Target, a YgiT-type zinc finger protein from a Chloroflexota bacterium: MKCGIPGCAGEYEERHIVHTLWHEDHIVVMDHVPAELCSECGDVLLKPQTLQHIEYLLKTGHKPVGTAPLYEYTPPFQD

Starting binder, a 68-residue minibinder: MNNLSDEDLANSAIYQLAEAAEEGNSEDARRYAEEAIPIIERFARRDPERARRFAEKVLRQIRRFLRS

Predicted starting complex, target first:
């Protein structure tokens, strides 16, 4: 499938990505999500079955397999 | 109730549009373009630059379909 981004001559290929999304006021990170990725420009599309599975995982409330720290970007010191 | 982001919904609808265009399936291409439009319109009220990016992706796929 050819990339749809203007000026891009790349193609989408299935790659497993780290997908980040907001769910119920929390950031959720899903690892190994299959996505259609253009290696030329980095554009991402999702197959409908992938989207349905993401929704299923969010609805069932399965326990996370891990945690990640969340940092706020703070401005540099003015000194 | 829907927990999916508008970006994910848009990217999935665009995938289906692109697939329909490659197959020459004009009925499905029209349907999936019509599914993407209201998502992009929601973006336009909150994040017009992101909405423009998604609209350009939809238009590109429609143009490819019309040329096939």
């Amino acid at each position: 499938m050819k990339c749809g981004i203007p000026g891009c001559a790349g193609e989408y290929e299935e790659r497993h990505i780290v997908h980040t999304l907001w769910h119920e006021d929390h950031i959720v990170v899903m690892d190994h999500v299959p996505a259609e990725l253009c290696s030329e420009c980095g554009d991402v599309l999702l197959k409908p079955q992938t989207l349905q599975h993401i929704e299923y995982l969010l609805k069932t409330g399965h326990k996370p397999v891990g945690t990640a720290p969340l940092y706020e970007y703070t401005p540099p010191f003015q000194d | 109730m829907n927990n999916l982001s508008d970006e994910d919904l848009a990217n999935s609808a665009i995938y289906q549009l692109a697939e329909a265009a490659e197959e020459g399936n004009s009925e499905d291409a029209r349907r999936y373009a019509e599914e993407a439009i209201p998502i992009i319109e929601r973006f336009a009220r909150r994040d017009p630059e992101r909405a423009r990016r998604f609209a350009e992706k939809v238009l590109r796929q429609i143009r490819r379909f019309l040329r096939s």

The site spanned the target's N-terminal loop, the strand and loop residues from D43 to K47, and a helix bearing P48, L51 and E55. Binder helix 1 lay along target L45 to P48 and reached M1. The binder's opening loop met target H23, L51 and E55, while helix 3 faced target G4, I5 and D43. All structures and binding outcomes here were computed, and none came from measurement.

## Round 1

The binder received L to F at position 4, N to S at 11, Q to L at 61 and R to I at 64. Computed binding was essentially unchanged, and the starting design remained the baseline. Binder F4 added target I54 to the leucine's contacts with L51 and E55, while binder S11 hydrogen-bonded to the target backbone at L46 instead of V44. Positions 61 and 64 stayed peripheral. Lost contacts at binder N3, D8 and S12 may have offset any gain.

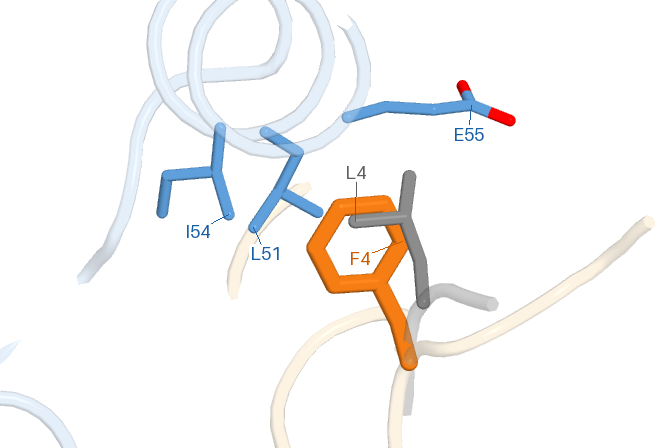
L to F at position 4 beside target L51, I54 and E55, with the old side chain gray, the new one orange and target residues blue. Dashes in these pictures mark polar contacts in a single prediction; some don't hold up in repeat predictions, and the text doesn't count them.

## Round 2

Together, L to V at position 4, N to Y at 11 and Y to P at 15 ranked far lower, with no reliable placement on the target. Binder Y15 had covered target M1, E36 and L45 through P48. Proline lacks that reach and disrupts helices, making it a plausible but unisolated cause.

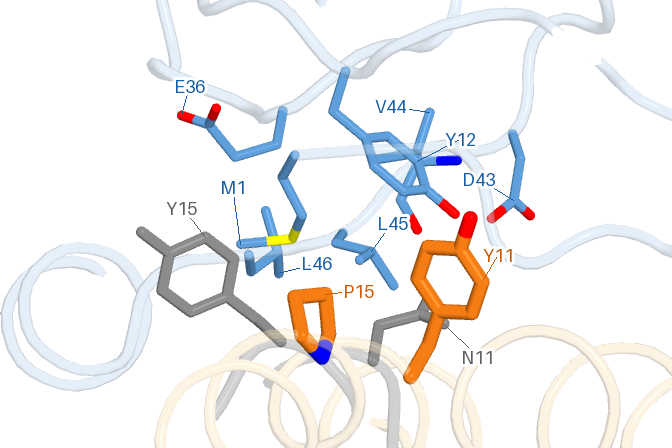
Y to P at 15 and N to Y at 11, laid onto the earlier pose near target M1, E36 and D43 to L46.

## Round 3

The combination of L to F at position 4, E to G at 56, R to K at 60 and R to M at 64 was predicted to improve binding and became the baseline. Binder F4 again reached target I54, and G56 barely met the target. Binder R60 had only rested against target G4, whereas K60 also contacted I5 and hydrogen-bonded to the backbone of C3, I5 and C8. Lysine's compact ammonium group may suit this cluster of carbonyls. Binder M64 settled against target K2, which arginine had only grazed, possibly helped by the removal of a like charge.

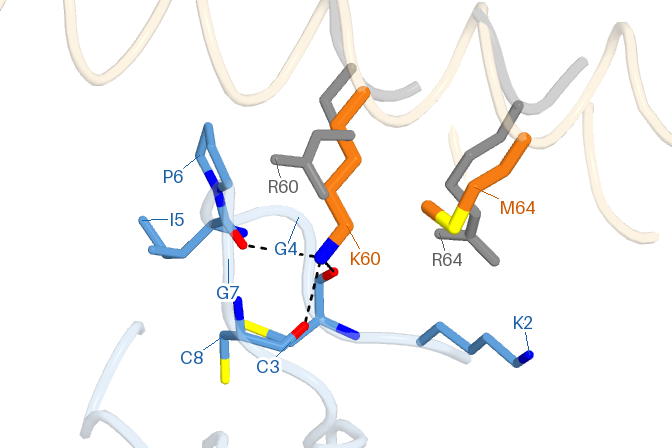
R to K at 60 and R to M at 64 beside the target loop from K2 to C8.

## Round 4

With A to L at position 10 and N to S at 11, computed binding went down. Binder S11 moved its hydrogen bond from target V44 to L46, and binder D8 and S12 lost their interactions with L46. Position 10 had no steady target contact before or after, so the contacts could not show its part in the decline.

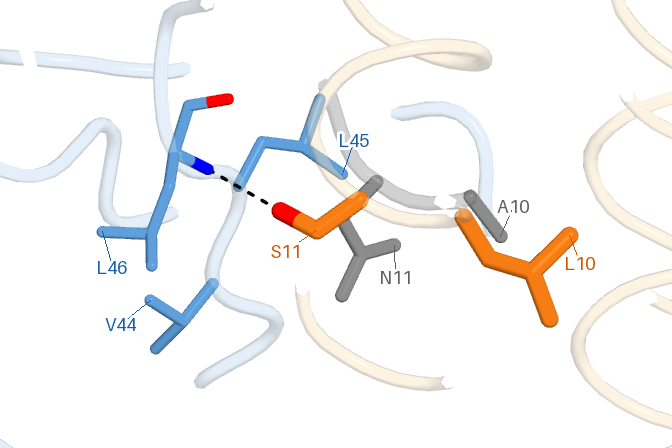
N to S at 11 and A to L at 10, with target V44, L45 and L46.

## Round 5

Changing L to F at position 9 and Q to N at 16 was predicted to destabilize the complex greatly. Binder N16 still touched target P48. Where the leucine had only brushed target L51, binder F9 occupied L51 and E55, and binder F4 left that patch for target L21 and W22. The two rings apparently competed for one surface.

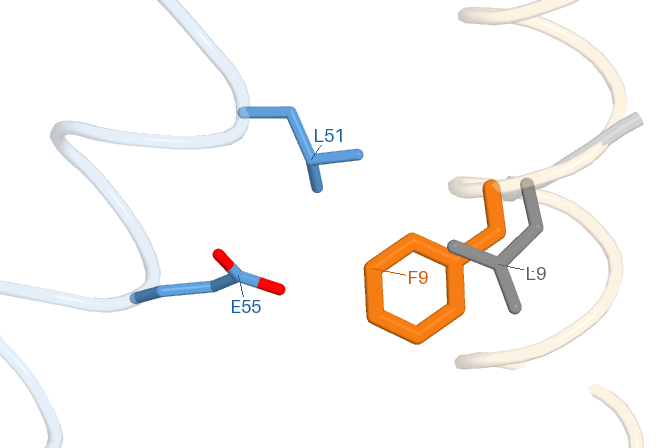
L to F at 9 beside target L51 and E55.

## Round 6

The variant with D to E at position 8 and Y to S at 15 scored far below the baseline. Its binding arrangement was uncertain. Serine could hardly replace the broad ring of binder Y15, and the longer glutamate may have misplaced the hydrogen bond from binder D8 to target H19.

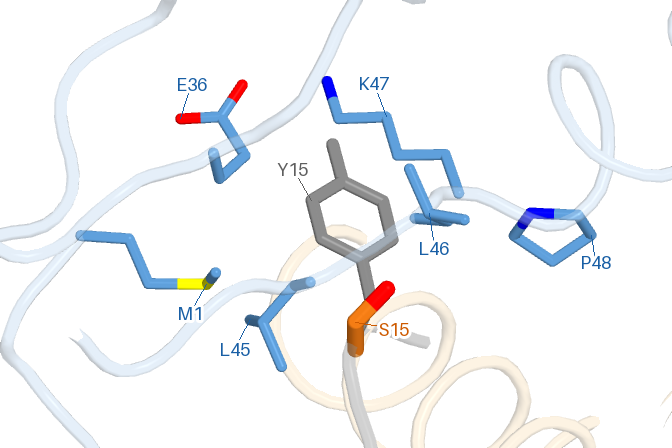
Y to S at 15 with target M1, E36 and L45 to P48.

## Round 7

Computed binding fell sharply with F to L at position 4, N to F at 11 and K to L at 60, and no dependable pose emerged. The side chains of binder N11 and K60 had been able to hydrogen-bond to the target backbone, which neither hydrophobic replacement could do. Leucine at 4 had been accommodated in the starting design and was a less likely cause.

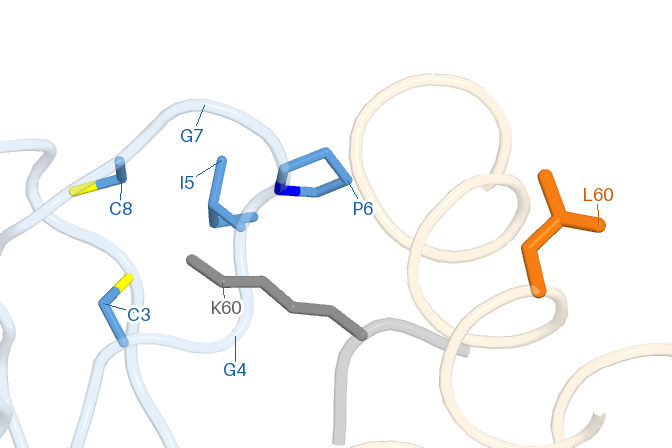
K to L at 60, laid onto the earlier pose beside target C3 to C8.

## Round 8

The mutations F to Y at position 4, A to I at 18 and E to M at 22 were predicted to impair binding severely. The binder could not be placed with confidence. Tyrosine added a hydroxyl to a ring that had lain on a largely hydrophobic patch. Binder A18 and E22 had both contacted target M1, so the other mutations may have crowded it and removed a hydrogen bond to its backbone.

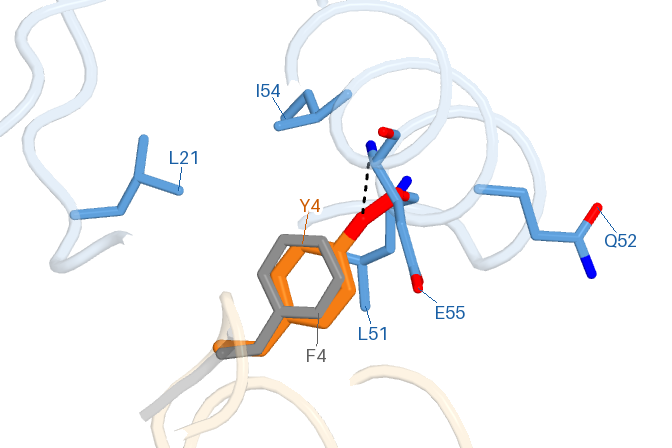
F to Y at 4 among target L21, L51, I54 and E55.

## Round 9

This round combined N to H at position 11, Y to H at 15, K to E at 57 and K to R at 60. It ranked far lower, with the pose unresolved. Binder K57 had formed a salt bridge with target D43, which glutamate would be expected to repel. The other mutations altered the contacts with target V44, the surface around L45 and the N-terminal loop, so no single cause stood out.

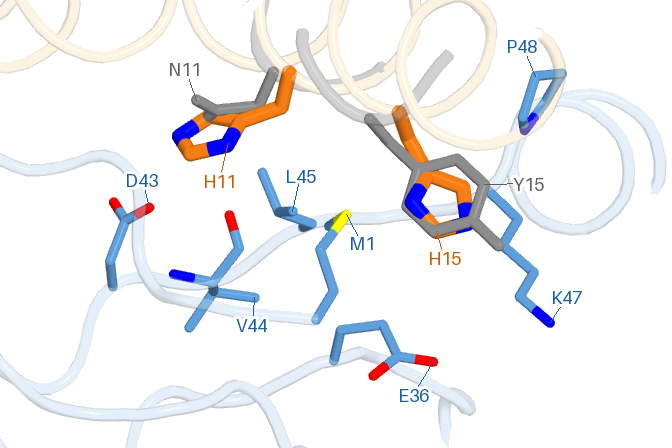
Y to H at 15 and N to H at 11 near target M1, E36, V44 and L45.

## Round 10

After F to W at position 4, D to T at 8 and L to I at 9, the design scored far below the baseline and lacked a credible docking position. Tryptophan may have been too large for the space at target L51 and I54. Threonine lacked the carboxylate that had met target H19, while binder L9 had been only marginally involved.

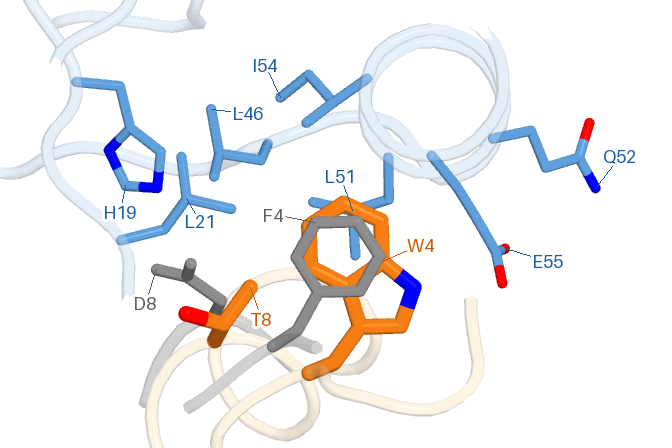
F to W at 4 and D to T at 8, laid onto the earlier pose near target H19, L51 and I54.

## Round 11

Replacing N with H at position 3, E with M at 19 and K with D at 57 sent computed binding steeply down. Binder H3 kept the hydrogen bond to target H23 and reached L58, and M19 remained marginal. Binder D57 touched only target P6, giving up G4, I5 and the D43 salt bridge. Although binder R53 paired with D43, K60 lost part of its hold on the loop, suggesting that the charge reversal unsettled helix 3.

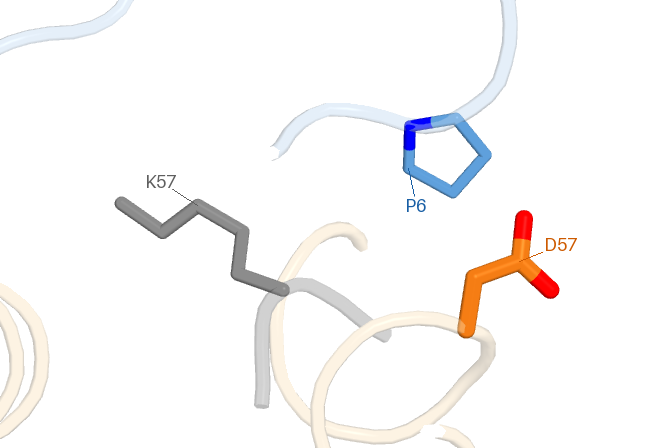
K to D at 57 beside target P6, with the old binder laid onto the new pose.

## Round 12

The set of F to Y at position 4, D to S at 8 and K to S at 57 was predicted to destabilize the complex markedly. No trustworthy pose was found. The serines removed the charged groups facing target H19 and D43, which could explain the result whatever the tyrosine did.

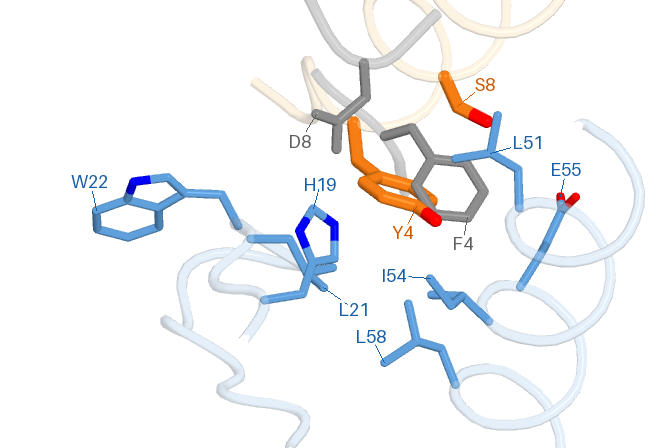
F to Y at 4 and D to S at 8 near target H19, L21, L51 and E55.

## Round 13

With E to Y at position 19, G to V at 56 and M to F at 64, the binder ranked much lower. Binder Y19 and V56 made closer contact with target M1 and P6, respectively, but binder F64 lost target K2 and binder K57 lost target G4. Added bulk may have shifted helix 3, though these modest changes did not fully explain so large a drop.

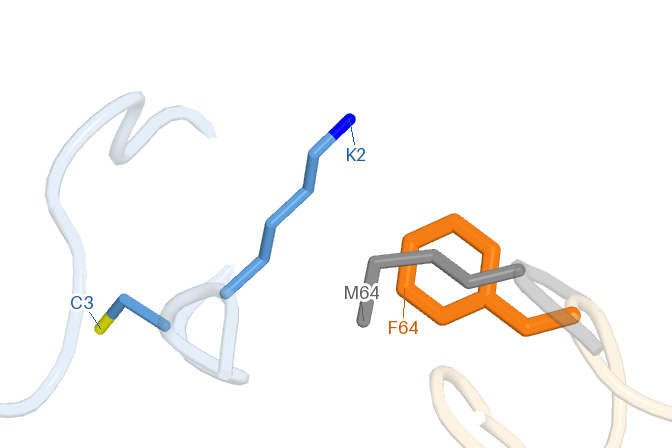
M to F at 64 near target K2 and C3.

## Round 14

The mutations were M to G at position 1, D to K at 8, Y to L at 15 and K to M at 60. They were predicted to impair binding heavily, and the pose was indeterminate. The binder's first residue had only skimmed target E55. The other mutations reversed the charge facing target H19, removed the ring over L45 and eliminated the ammonium group bonded to the N-terminal loop.

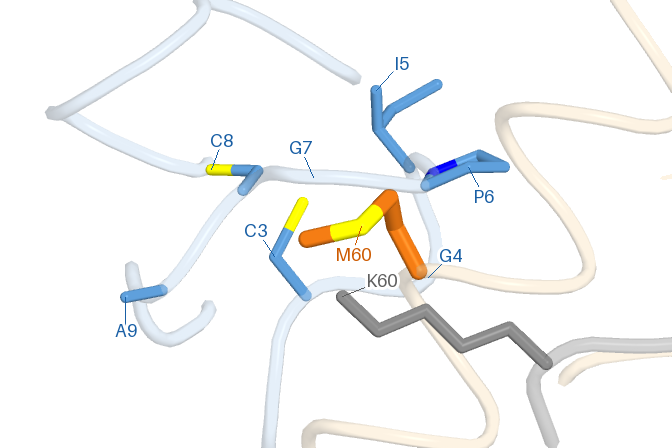
K to M at 60, laid onto the earlier pose beside target C3 to A9.

## Round 15

Computed binding went up with N to S at position 11, P to R at 38 and Q to N at 61, making this the baseline. Binder S11 again traded target V44 for L46, and binder S12 and E22 lost their backbone hydrogen bonds. Position 61 stayed peripheral, and position 38 had no steady target contact. Because S11 had also appeared in unchanged and lower-ranking variants, the contacts did not explain the gain. Removing a proline from helix 2 may have steadied the binder.

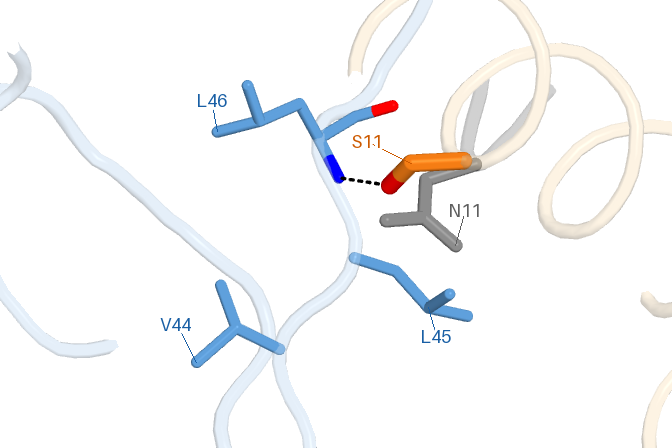
N to S at 11 beside target V44, L45 and L46.

## Round 16

A variant carrying F to M at position 4, A to R at 18 and K to R at 57 scored far below the new baseline, without a well-defined pose. Methionine gave up the ring on target L51 and I54, and arginine at 18 may have crowded target M1. Position 57 kept its positive charge, but its separate effect was unknown.

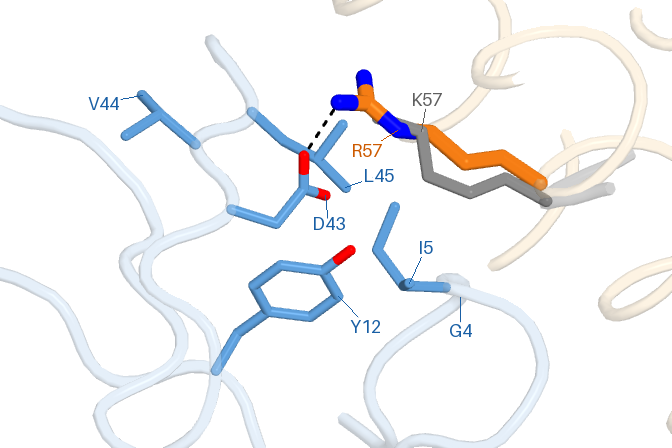
K to R at 57 near target G4, I5 and D43.

## Round 17

Together, N to I at position 3, S to A at 12 and F to L at 43 were predicted to stabilize the complex and were carried forward. Binder I3 exchanged a hydrogen bond to target H23 for packing against H23 and E55. At binder position 12, contact moved from target L51 to P48. Alanine favors helices, and the serine had already lost its bond to the target backbone, so this swap probably cost little. Binder position 43 stayed outside the interface.

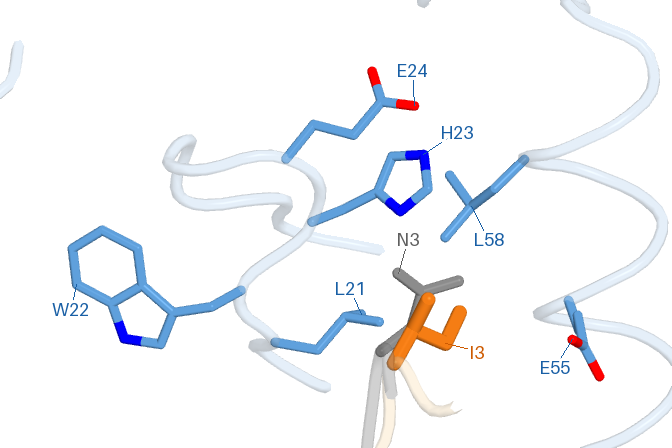
N to I at 3 near target H23, E55 and L58.

## Round 18

The pair R to F at position 53 and R to N at 67 ranked higher and became the baseline. Binder F53 gave up arginine's salt bridge to target D43 and lay against target I5. With binder K57 still pairing with D43, covering a hydrophobic side chain may have been worth more than a further charge interaction. Position 67 had no lasting target contact, although its contribution was not isolated.

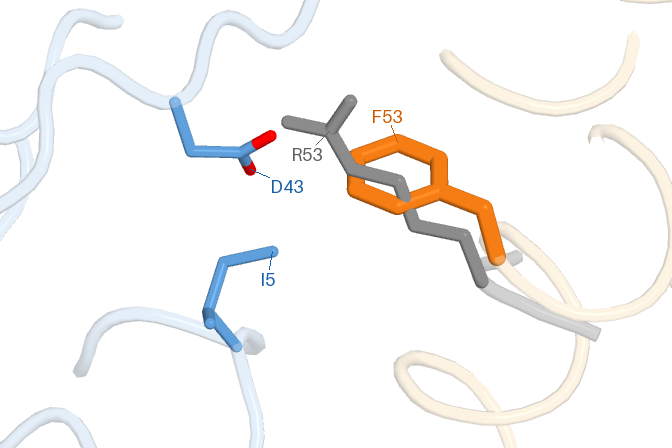
R to F at 53 beside target I5 and D43.

## Round 19

With A to N at position 12, G to Y at 56 and K to N at 57, computed binding went far down and the placement became unreliable. Asparagine at 57 could not form the salt bridge to target D43. The larger residues at 12 and 56 may have crowded target P48 and P6, respectively.

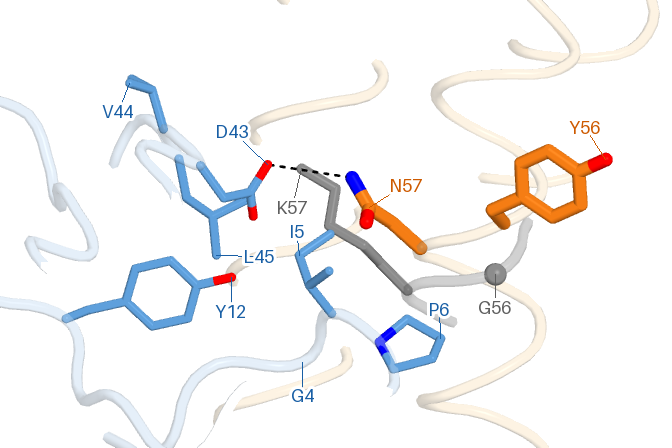
K to N at 57 and G to Y at 56 near target G4, I5, P6 and D43.

## Final design

The best design came from round 18 and combined the mutations of rounds 3, 15, 17 and 18. It ranked far higher than the start, with a confidently predicted interface.

Final binder: MNIFSDEDLASAAIYQLAEAAEEGNSEDARRYAEEAIRIIERLARRDPERARFFAGKVLKNIRMFLNS

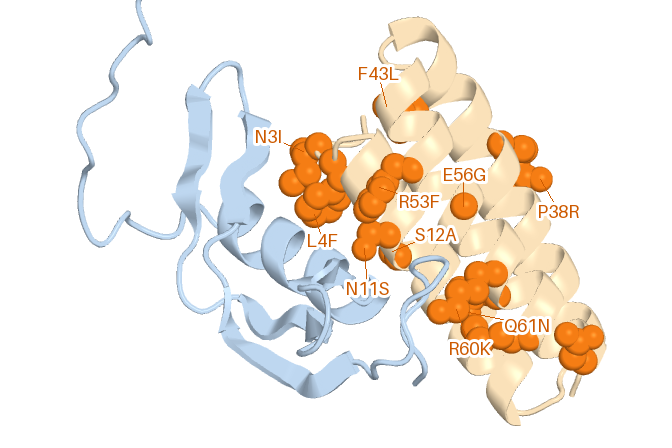
The whole final complex, with the target pale blue, the binder pale orange and side chains that differ from the start as orange spheres.

Because mutations came in groups, the preferences at individual positions are inferences. At the target's helix, the predictions favored phenylalanine at binder position 4, covering target L21, L51, I54 and E55, with isoleucine beside it at 3. Along binder helix 1, they favored aspartate at 8 for target H19, a small hydrogen-bonding residue at 11 for the target backbone, and alanine at 12 and 18. Binder I14 and Y15 covered target L45, with the tyrosine spanning from M1 to P48, and binder E22 bonded to the backbone of target M1.

On helix 3, the predictions favored lysine at 57 for target D43 and lysine at 60 for the backbone of target C3, I5 and C8. Hydrophobic residues flanked them, with binder F53 on target I5 and binder M64 on target K2.

Every variant that replaced binder D8, Y15, K57 or K60 ranked far lower. The predictions also argued against an acid at 57, bulk at 11, 18 or 56, and an aromatic residue at 9 that could displace binder F4.